Editing an antibody Fv against a phage sigma-like factor

The target is an RNA polymerase sigma-like factor from an uncultured Caudovirales phage, possibly one domain of it. The site spans several helices and their adjoining loops, mixing aromatic side chains with lysines and small polar residues. All structures and binding effects here are computational predictions, with no experimental measurement behind them.

Target: MAPRAKKNYINNKTFYEEMVKYKEACNAARAEDKQLPQIPRYIGECLSQICKKLSTKPNFMNYSYREDMIGDGIENCVSAVHNFDPNKSTNPFAYFTQIAWNAFIRRIQSEKKQSYIKHKNYQNNYLMSDQQQETISTNEYSDDVIRSFEAKIQLTKDSKKVKIDNDAVKEESVA

Starting Fv: VH: EVQLLESGGGLVQPGGSLRLSCAASGFTILIAVLSWVRQAPGKGLEWVSAIWLLWDQMYYADSVKGRFTISRDNSKNTLYLQMNSLRAEDTAVYYCAKMFDKNDYWGQGTLVTVSS VL: DIQMTQSPSSLSASVGDRVTITCRASQSTRNFVNWYQQKPGKAPKLLIYAAKYLQSGVPSRFSGSGSGTDFTLTISSLQPEDFATYYCQQNNYGGEVTFGQGTKVEIK

This is the structural model for those sequences.
């Protein structure tokens, strides 16, 4: 039995045509030394739908900061609108999907780095304190975060030239 | 760096089935737009099917609708083409391709022969 | 579906000749016509994308032109390594794709 047909949230031709219209309006405004028009609501909705759909994929759905990832994706896509060249590609969907993907990966990497820094700083402050007995369970959690991150750093150094491709595809929560 | 590697071709009788695989490396297929393109011996290129993987939106040439199904396994970074009810005119080298802008990549192809 | 009619089906030319291959779409394509080169036993190689833009690593003797329904691939000075079959291709917004029938270029 064929799966139920999914609604296409984005009409590919319409998205491209709206990008063309917007880029032409921007060029006209620049030629007249005027303020650029706001991004049309339709284009904004396309960017939002791409980011929301991407966030539901197994690679991204299990992070506590998923809403922050969506926000990052939308922000990066909006910033990149003027970089899409409708004379070289009819595929704004693929262009902005890649931008959203990269923004999600950067958020994940940043969150893991910040968690490492926070727990490493806490470990250092604990070692400077004589108050050891009340913090034993929190130190075990902090140690686990530190060990996990430092193990990943060492594997990256050992793996040299292929590290980018493998890490970009894997689900962080399973490792 | 980007590579596509097809497999699963072979000899099959009319009415039979085959499943082709395309293993991708150097990029994730999860968000890709990928195609199958075939070329009968001594003939030109014919587009067969495409998938926009983020939305699971599939497209098929009229000549294969209802017989072929494009699919994927994201954990293996692999695209598939399930070919059912094969006919002699399906005999071709089948290519997996990423071809929707200047970032154009093709595999080496895998031969499917449909012959009684 | 958009049909792509390519001509000629084959041609012979000498090294140094200017070679022109044409492709006509049955409907306007908004200039999203690509040109491919294919050598025997090899996968196709992209030469020109979006009617006129030269792919990285492709010699400057290759050029593309045209708009709407009529498109042209030009090789300004044919070289021995240009022996191949050439295809035009339209890309209907990433969904449906159509190739021309191909043009075999033979070097005298």
């Amino acid at each position: 039995m064929a799966p139920r047909a999914k609604k296409n949230y984005i009409n590919n031709k319409t998205f491209y045509e709206e990008m063309v219209k917007y880029k032409e309006a921007c060029n006209a405004a620049r030629a007249e030394d005027k303020q650029l028009p706001q991004i049309p609501r339709y284009i904004g909705e396309c960017l939002s739908q791409i980011c929301k759909k991407l966030s539901t994929k197994p690679n991204f759905m299990n992070y506590s900061y998923r809403e922050d990832m969506i926000g990052d994706g939308i922000e990066n896509c909006v910033s990149a609108v003027h970089n899409f060249d409708p004379n070289k590609s009819t595929n704004p969907f693929a262009y902005f999907t890649q931008i959203a993907w990269n923004a999600f990966i950067r958020r994940i990497q940043s969150e893991k780095k910040q968690s490492y820094i926070k727990h490493k700083n806490y470990q250092n402050n604990y070692l400077m304190s004589d108050q050891q007995q009340e913090t034993i369970s929190t130190n075990e959690y902090s140690d686990d975060v530190i060990r996990s991150f430092e193990a990943k750093i060492q594997l990256t150094k050992d793996s040299k030239k292929v590290k980018i491709d493998n890490d970009a595809v894997k689900e962080e929560s399973v490792a | 760096e980007v590579q596509l590697l097809e497999s699963g071709g072979g000899l099959v009788q009319p009415g039979g089935s085959l499943r082709l695989s395309c293993a991708a490396s150097g990029f994730t297929i999860l968000i890709a737009v990928l195609s199958w393109v075939r070329q009968a011996p001594g003939k030109g290129l014919e587009w067969v099917s495409a998938i926009w993987l983020l939305w699971d939106q599939m497209y098929y040439a009229d000549s294969v609708k209802g017989r072929f199904t494009i699919s994927r396994d994201n954990s293996k970074n692999t695209l598939y083409l399930q070919m059912n009810s094969l006919r002699a005119e399906d005999t071709a080298v089948y290519y997996c391709a990423k071809m929707f802008d200047k970032n154009d990549y093709w595999g080496q192809g895998t031969l499917v022969t449909v012959s009684s | 579906d958009i049909q792509m009619t390519q001509s000629p089906s084959s041609l012979s030319a000498s090294v140094g000749d200017r070679v022109t291959i044409t492709c006509r779409a049955s409907q306007s394509t908004r200039n999203f016509v690509n040109w491919y080169q294919q050598k025997p036993g090899k996968a196709p190689k992209l030469l020109i994308y979006a009617a006129k833009y030269l792919q990285s690593g492709v010699p400057s003797r290759f050029s593309g032109s045209g708009s709407g329904t009529d498109f042209t691939l030009t090789i300004s000075s044919l070289q021995p390594e240009d022996f191949a079959t050439y295809y035009c291709q339209q890309n209907n917004y990433g969904g449906e794709v159509t190739f021309g029938q191909g043009t075999k270029v033979e070097i005298k």

Numbering is sequential along each chain, and binder residues are marked heavy or light. Initially, heavy CDR-H1 lies against target Trp101, CDR-H2 reaches target Ile50, Lys53 and Phe93, and the light chain covers target Tyr16 and the loop around Lys88. Each round is compared with the parent sequence, the best design so far.

Round 1 combines heavy p.Val33Ile with light p.Tyr93Phe, and predicted binding is stronger. Heavy Ile33 grazes target Asn91, as valine did, and now just reaches target Phe93. Light Phe93 keeps the tyrosine's contacts with target Lys13, Tyr16 and Thr90, suggesting that the hydroxyl is dispensable. These small differences do not clearly explain the gain. Both edits enter the parent sequence.

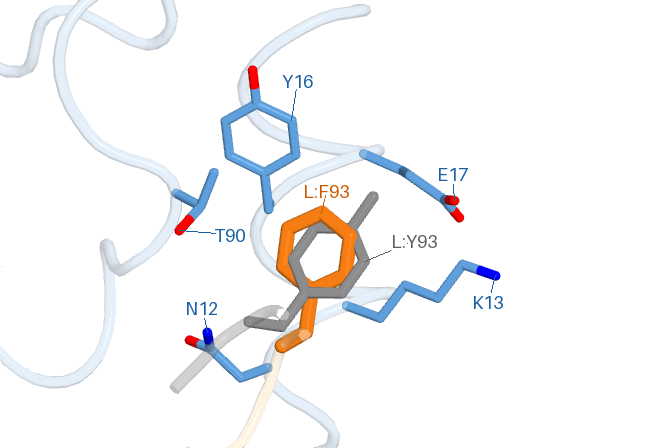
Light p.Tyr93Phe beside target Lys13, Tyr16 and Thr90, with the old side chain gray, the new one orange and target residues blue. Only one of the repeated predictions is pictured each time, with dashes for its possible hydrogen bonds; some don't hold up in repeat predictions, and the text doesn't count them.

In round 2, light p.Phe32His and light p.Tyr53Asn give a better predicted binder. Light His32 still rests on target Tyr16 and Thr90 and adds a hydrogen bond to the Thr90 backbone. Light Asn53 stays against target Lys88 while bonding to the backbone of target Asn87. The pose shifts, bringing heavy Asp101 against target Ser89 and Thr90 and heavy Phe100 against target Ala94. Polar partners plausibly suit this loop's exposed backbone. Both edits are kept.

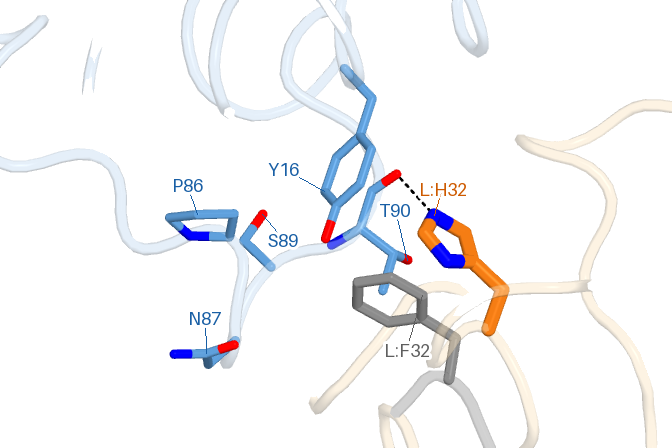
Light p.Phe32His with target Tyr16, Asn87 and Thr90.

Round 3 tries heavy p.Ile31Thr with light p.Phe93Tyr, which is predicted to impair binding. Heavy Ile31 spans target Thr97, Gln98 and Trp101, whereas the smaller, more polar threonine retains only Trp101. Light Tyr93 stays on target Lys13 and Tyr16 and bonds to target Asn12 through the backbone. The pose moves, and heavy Thr28 leaves target Trp101. Reduced nonpolar cover on that helix may be the cost.

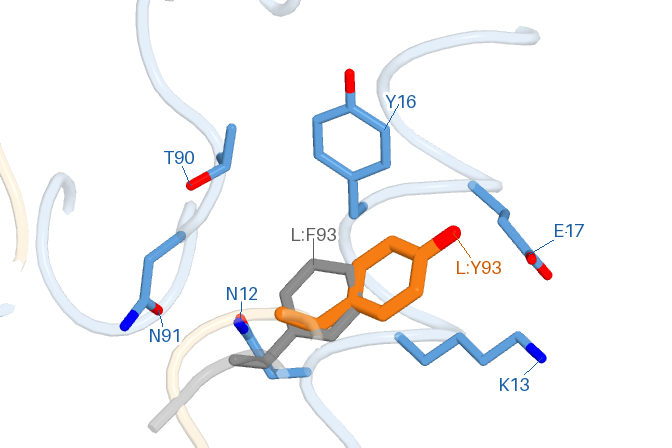
Light p.Phe93Tyr with target Asn12, Lys13 and Tyr16.

Round 4 brings heavy p.Leu30Phe, p.Ile33Val and p.Asp101Tyr, and the result is a much poorer predicted binder. The model cannot place it reliably. In the parent sequence, heavy Leu30 lies against target Lys57 and Trp101, and heavy Asp101 hydrogen-bonds to both the side chain and backbone of target Thr90. Larger rings could disturb either spot.

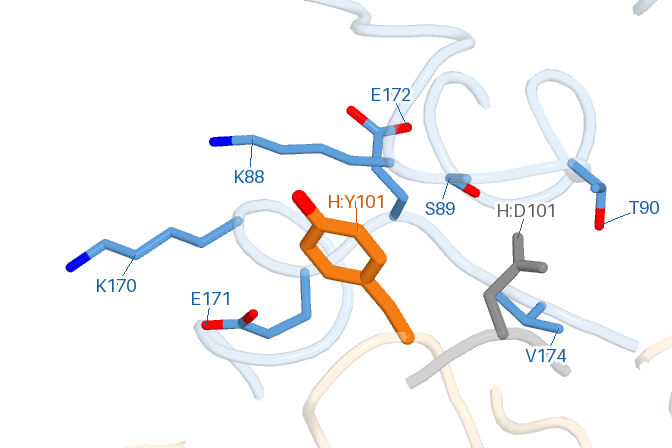
Heavy p.Asp101Tyr with target Lys88, Ser89 and Thr90.

With heavy p.Asp101Arg and light p.Arg30Ile in round 5, predicted binding is far weaker. No dependable pose emerges. Arginine replaces a compact hydrogen-bond acceptor with a long cation near target Lys88, a plausible mismatch, although light Arg30, which contacts target Tyr16, is also replaced.

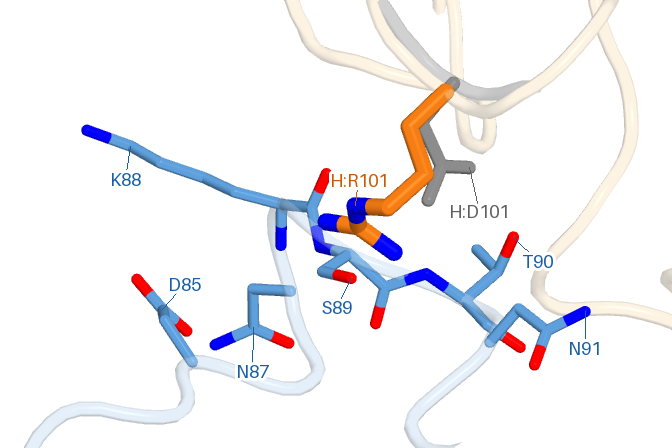
Heavy p.Asp101Arg overlaid on the parent pose near target Lys88, Ser89 and Thr90.

Round 6 pairs heavy p.Thr28Trp with light p.Tyr49Trp and is predicted to be strongly deleterious. Heavy Thr28 had rested on target Trp101, and framework residue light Tyr49 on target Lys88. The indoles may be too bulky, but the variant's placement is too uncertain to show this.

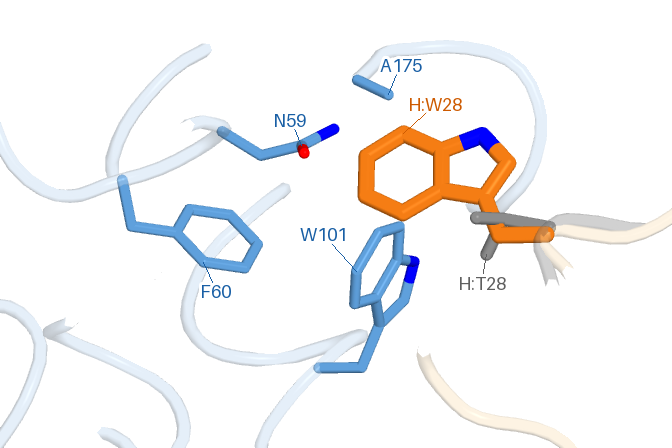
Heavy p.Thr28Trp overlaid on the parent pose near target Asn59, Phe60 and Trp101.

Heavy p.Leu53Phe and p.Asp101Gln, in round 7, are predicted to impair binding severely. Again the binding mode is unresolved. Heavy Leu53 only brushes target Lys57 in the parent sequence, while heavy Asp101 is closely engaged with target Thr90. Glutamine can hydrogen-bond, but its extra length and missing charge may fit that loop poorly.

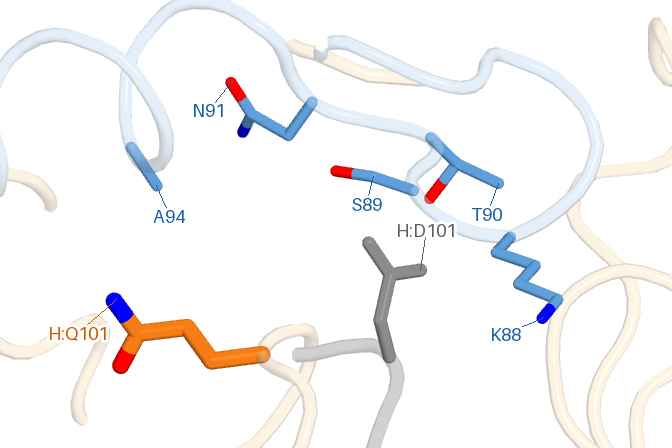
Heavy p.Asp101Gln overlaid on the parent pose near target Ser89, Thr90 and Asn91.

Round 8 introduces heavy p.Phe100Leu, light p.Arg30Tyr and light p.Val33Leu, together predicted to improve binding. Where light Arg30 lay against target Tyr16 alone, tyrosine extends across target Lys13, Tyr16 and Glu17 and hydrogen-bonds to Glu17. Heavy Leu100 keeps target Ala94 but gives up Asn91, and light position 33 makes no lasting target contact in either form. Light His32 loses its bond to the target Thr90 backbone. The tyrosine's wider coverage is a plausible contributor, though it is not tested alone. All three edits join the parent sequence.

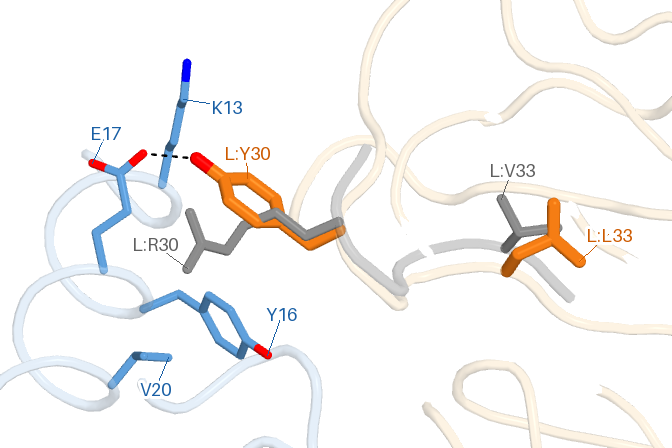
Light p.Arg30Tyr and p.Val33Leu with target Lys13, Tyr16 and Glu17.

Round 9, heavy p.Ile33Tyr with light p.Tyr49Trp, yields a poorer predicted binder. Heavy position 33 loses its faint contact with target Asn91 and Ala94. Light Trp49 only skims target Lys88, and light Ala50 loses that lysine too. Both rings add bulk without adding contact, and the original tyrosine seems to fit the lysine's aliphatic stem better.

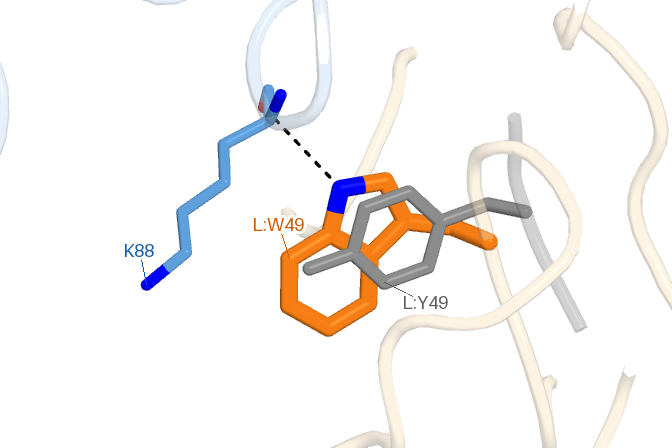
Light p.Tyr49Trp beside target Lys88.

For light p.Asn53Ser and p.Phe93Asp in round 10, predicted binding is much weaker. The complex has no trustworthy arrangement. Serine may be too short to reach the target Asn87 backbone as light Asn53 does, and aspartate removes the ring lying against target Asn12, Lys13 and Tyr16. This round cannot separate the two effects.

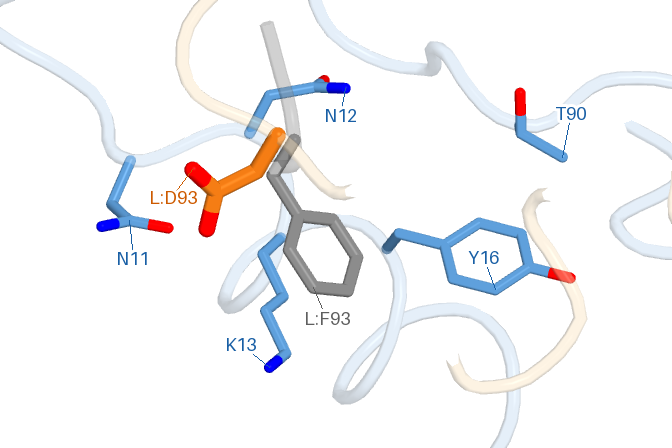
Light p.Phe93Asp with target Asn12, Lys13 and Tyr16.

Round 11 combines heavy p.Asp56Phe, light p.Ala50Ser and light p.Phe93Tyr, and is far inferior by the score. The variant cannot be positioned with confidence. It removes an acid on the fringe of target Lys53 and Lys57, and adds hydroxyls at light position 50, beside target Lys88, and light position 93, beside target Tyr16. Lost charge complementarity is one possible cause.

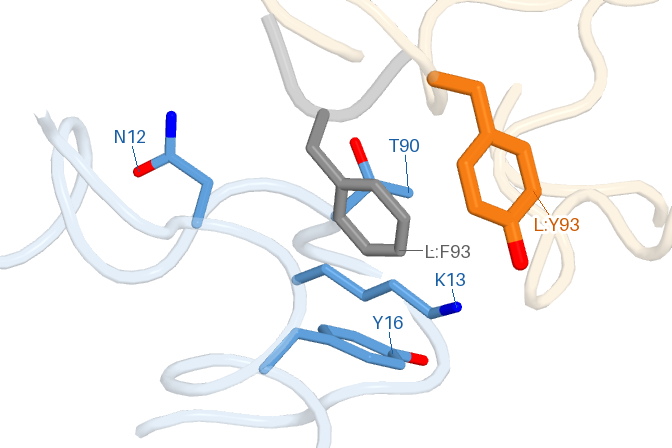
Light p.Phe93Tyr overlaid on the parent pose near target Asn12, Lys13 and Tyr16.

In round 12, heavy p.Leu54Ile with light p.Phe93Asp is predicted to be roughly neutral. Heavy Ile54 keeps target Leu54 and Lys57, loses Lys53 and gains a backbone hydrogen bond to Lys57. Light Asp93 retains the backbone bond to target Asn12 but none of the ring's packing. As the pose shifts, heavy Trp52 and Trp55 gain contacts that may offset losses in CDR-H1. Light Asp93 can therefore be tolerated, which points to light Ser53 or the pairing as the problem in round 10. The parent sequence stays.

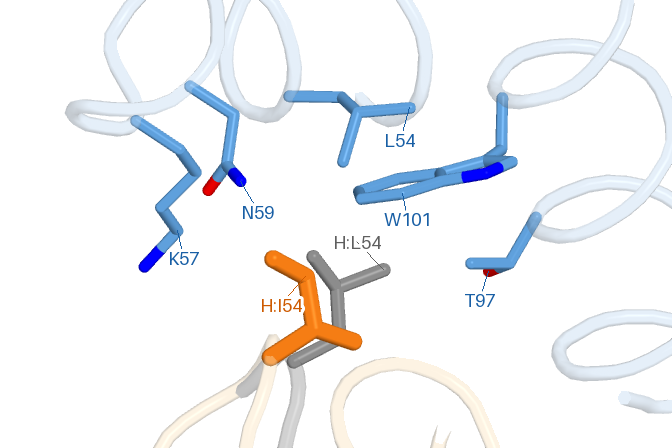
Heavy p.Leu54Ile near target Leu54 and Lys57, with the old binder overlaid on the new pose.

Round 13 makes heavy p.Leu100Trp, heavy p.Asp101Tyr and light p.Asn31Gly, and predicted binding is far weaker. Heavy Trp100 loses target Ala94, and heavy Tyr101 lies against target Lys88 and Ser89 without the aspartate's bonds to Thr90. Glycine gives up the bonds from light Asn31 to target Tyr16 and the Pro86 backbone. The pose shifts and CDR-H1 loses contacts, consistent with these polar links holding the Fv in register.

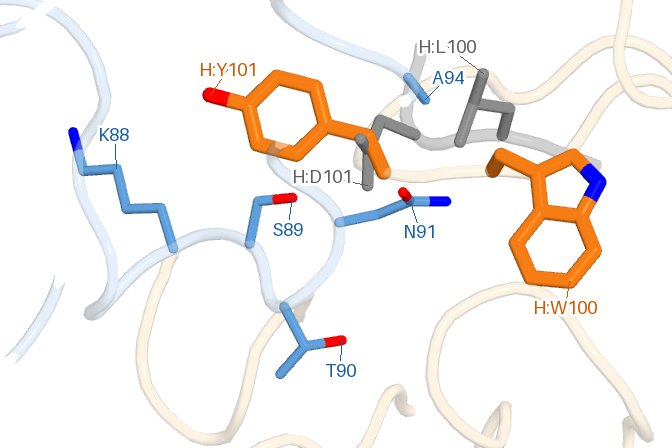
Heavy p.Asp101Tyr and p.Leu100Trp with target Lys88, Ser89, Thr90 and Ala94.

Heavy p.Trp52Asp and light p.Asn91Asp, in round 14, are predicted to be deleterious. Heavy Trp52 covers target Ile10, Asn91 and Phe93, while aspartate scarcely reaches Phe93. Light Asp91 adds only a marginal contact with target Thr90. Neighboring heavy residues gain contacts, but these apparently cannot replace a broad ring on a largely nonpolar patch.

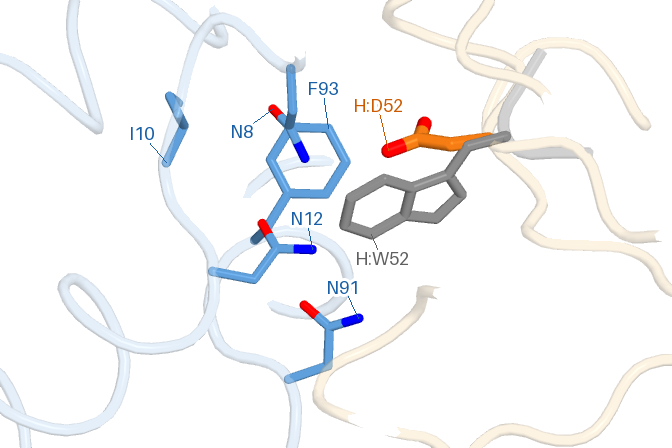
Heavy p.Trp52Asp with target Ile10, Asn91 and Phe93.

Round 15 tests heavy p.Ile33Lys with light p.Tyr49Glu, giving a much poorer predicted binder. Heavy Lys33 finds no stable target partner. Despite its opposite charge, light Glu49 makes only glancing contact with target Lys88, where tyrosine sat snugly. The Fv shifts, and heavy Thr28, Leu30 and Ile31 all lose contacts. Charge seems a poor substitute for shape here.

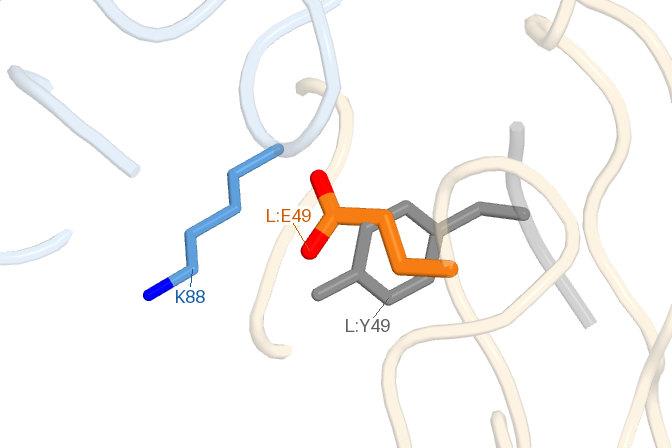
Light p.Tyr49Glu beside target Lys88.

In round 16, heavy p.Ile31Leu, heavy p.Ile33Leu and light p.Asn53Asp are predicted to impair binding greatly. Light Asp53 trades the bond to the target Asn87 backbone for a salt bridge with target Lys88. Heavy Leu31 keeps target Trp101 but loses Thr97 and Gln98, heavy Leu33 falls out of steady contact, and the pose changes. Since leucine is as hydrophobic as isoleucine, branching may matter, and the salt bridge does not rescue the combination.

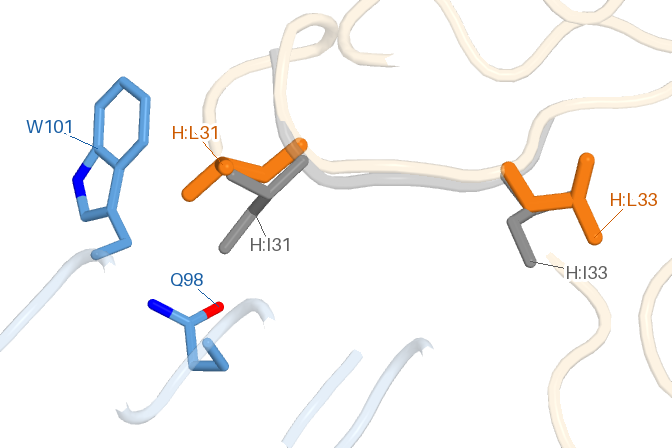
Heavy p.Ile31Leu and p.Ile33Leu near target Gln98 and Trp101, with the old binder overlaid on the new pose.

Round 17 applies heavy p.Ile33Arg and p.Asp101Asn, and predicted binding is much weaker. No reliable pose is found. Asparagine preserves the aspartate's size beside target Thr90 but removes its charge, while arginine puts a long cation where isoleucine grazed target Asn91 and Ala94. Either could be responsible.

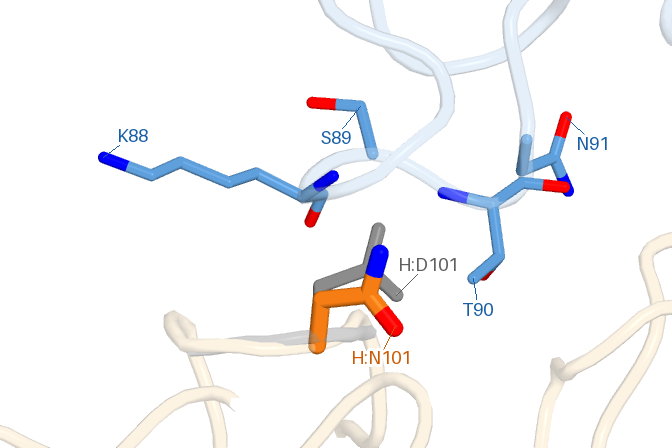
Heavy p.Asp101Asn overlaid on the parent pose near target Lys88, Ser89 and Thr90.

The best design overall is that of round 8, a far better predicted binder than the start, with a confidently modelled interface. It carries heavy p.Val33Ile and p.Phe100Leu, and light p.Arg30Tyr, p.Phe32His, p.Val33Leu, p.Tyr53Asn and p.Tyr93Phe.

Final Fv: VH: EVQLLESGGGLVQPGGSLRLSCAASGFTILIAILSWVRQAPGKGLEWVSAIWLLWDQMYYADSVKGRFTISRDNSKNTLYLQMNSLRAEDTAVYYCAKMLDKNDYWGQGTLVTVSS VL: DIQMTQSPSSLSASVGDRVTITCRASQSTYNHLNWYQQKPGKAPKLLIYAAKNLQSGVPSRFSGSGSGTDFTLTISSLQPEDFATYYCQQNNFGGEVTFGQGTKVEIK

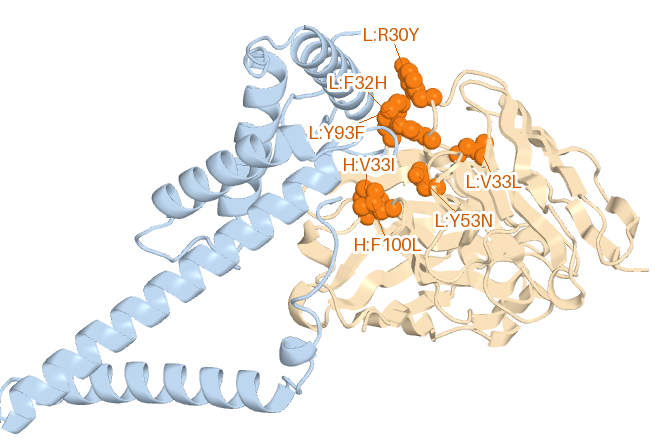
The final complex, with the target pale blue, the binder pale orange and side chains that differ from the start shown as orange spheres.

Because edits always come in groups, preferences at single positions remain inferences. On the heavy chain, the predictions favor nonpolar cover: Trp52 and Trp55 over target Ile10 and Phe93, an aliphatic residue at position 54 against target Leu54 and Lys57, and Thr28, Leu30 and Ile31 around target Trp101. Isoleucine is preferred at heavy positions 31 and 33.

Along the target loop from Pro86 to Thr90, the predictions favor compact hydrogen-bonding residues, namely heavy Asp101 and light Asn31 and Asn53, with light Tyr49 and Ala50 against target Lys88. Every variant replacing heavy Asp101 is a far poorer predicted binder. The helix bearing target Tyr16 suits rings, with light Tyr30 also bonding to target Glu17, light His32 bridging to target Thr90, and light Phe93 apparently more negotiable.

The predictions argue against extra bulk at heavy positions 33, 100 and 101 or light position 49, against cations at heavy position 33, and against trading well-fitted rings or backbone hydrogen bonds for acids simply because the target is rich in lysine.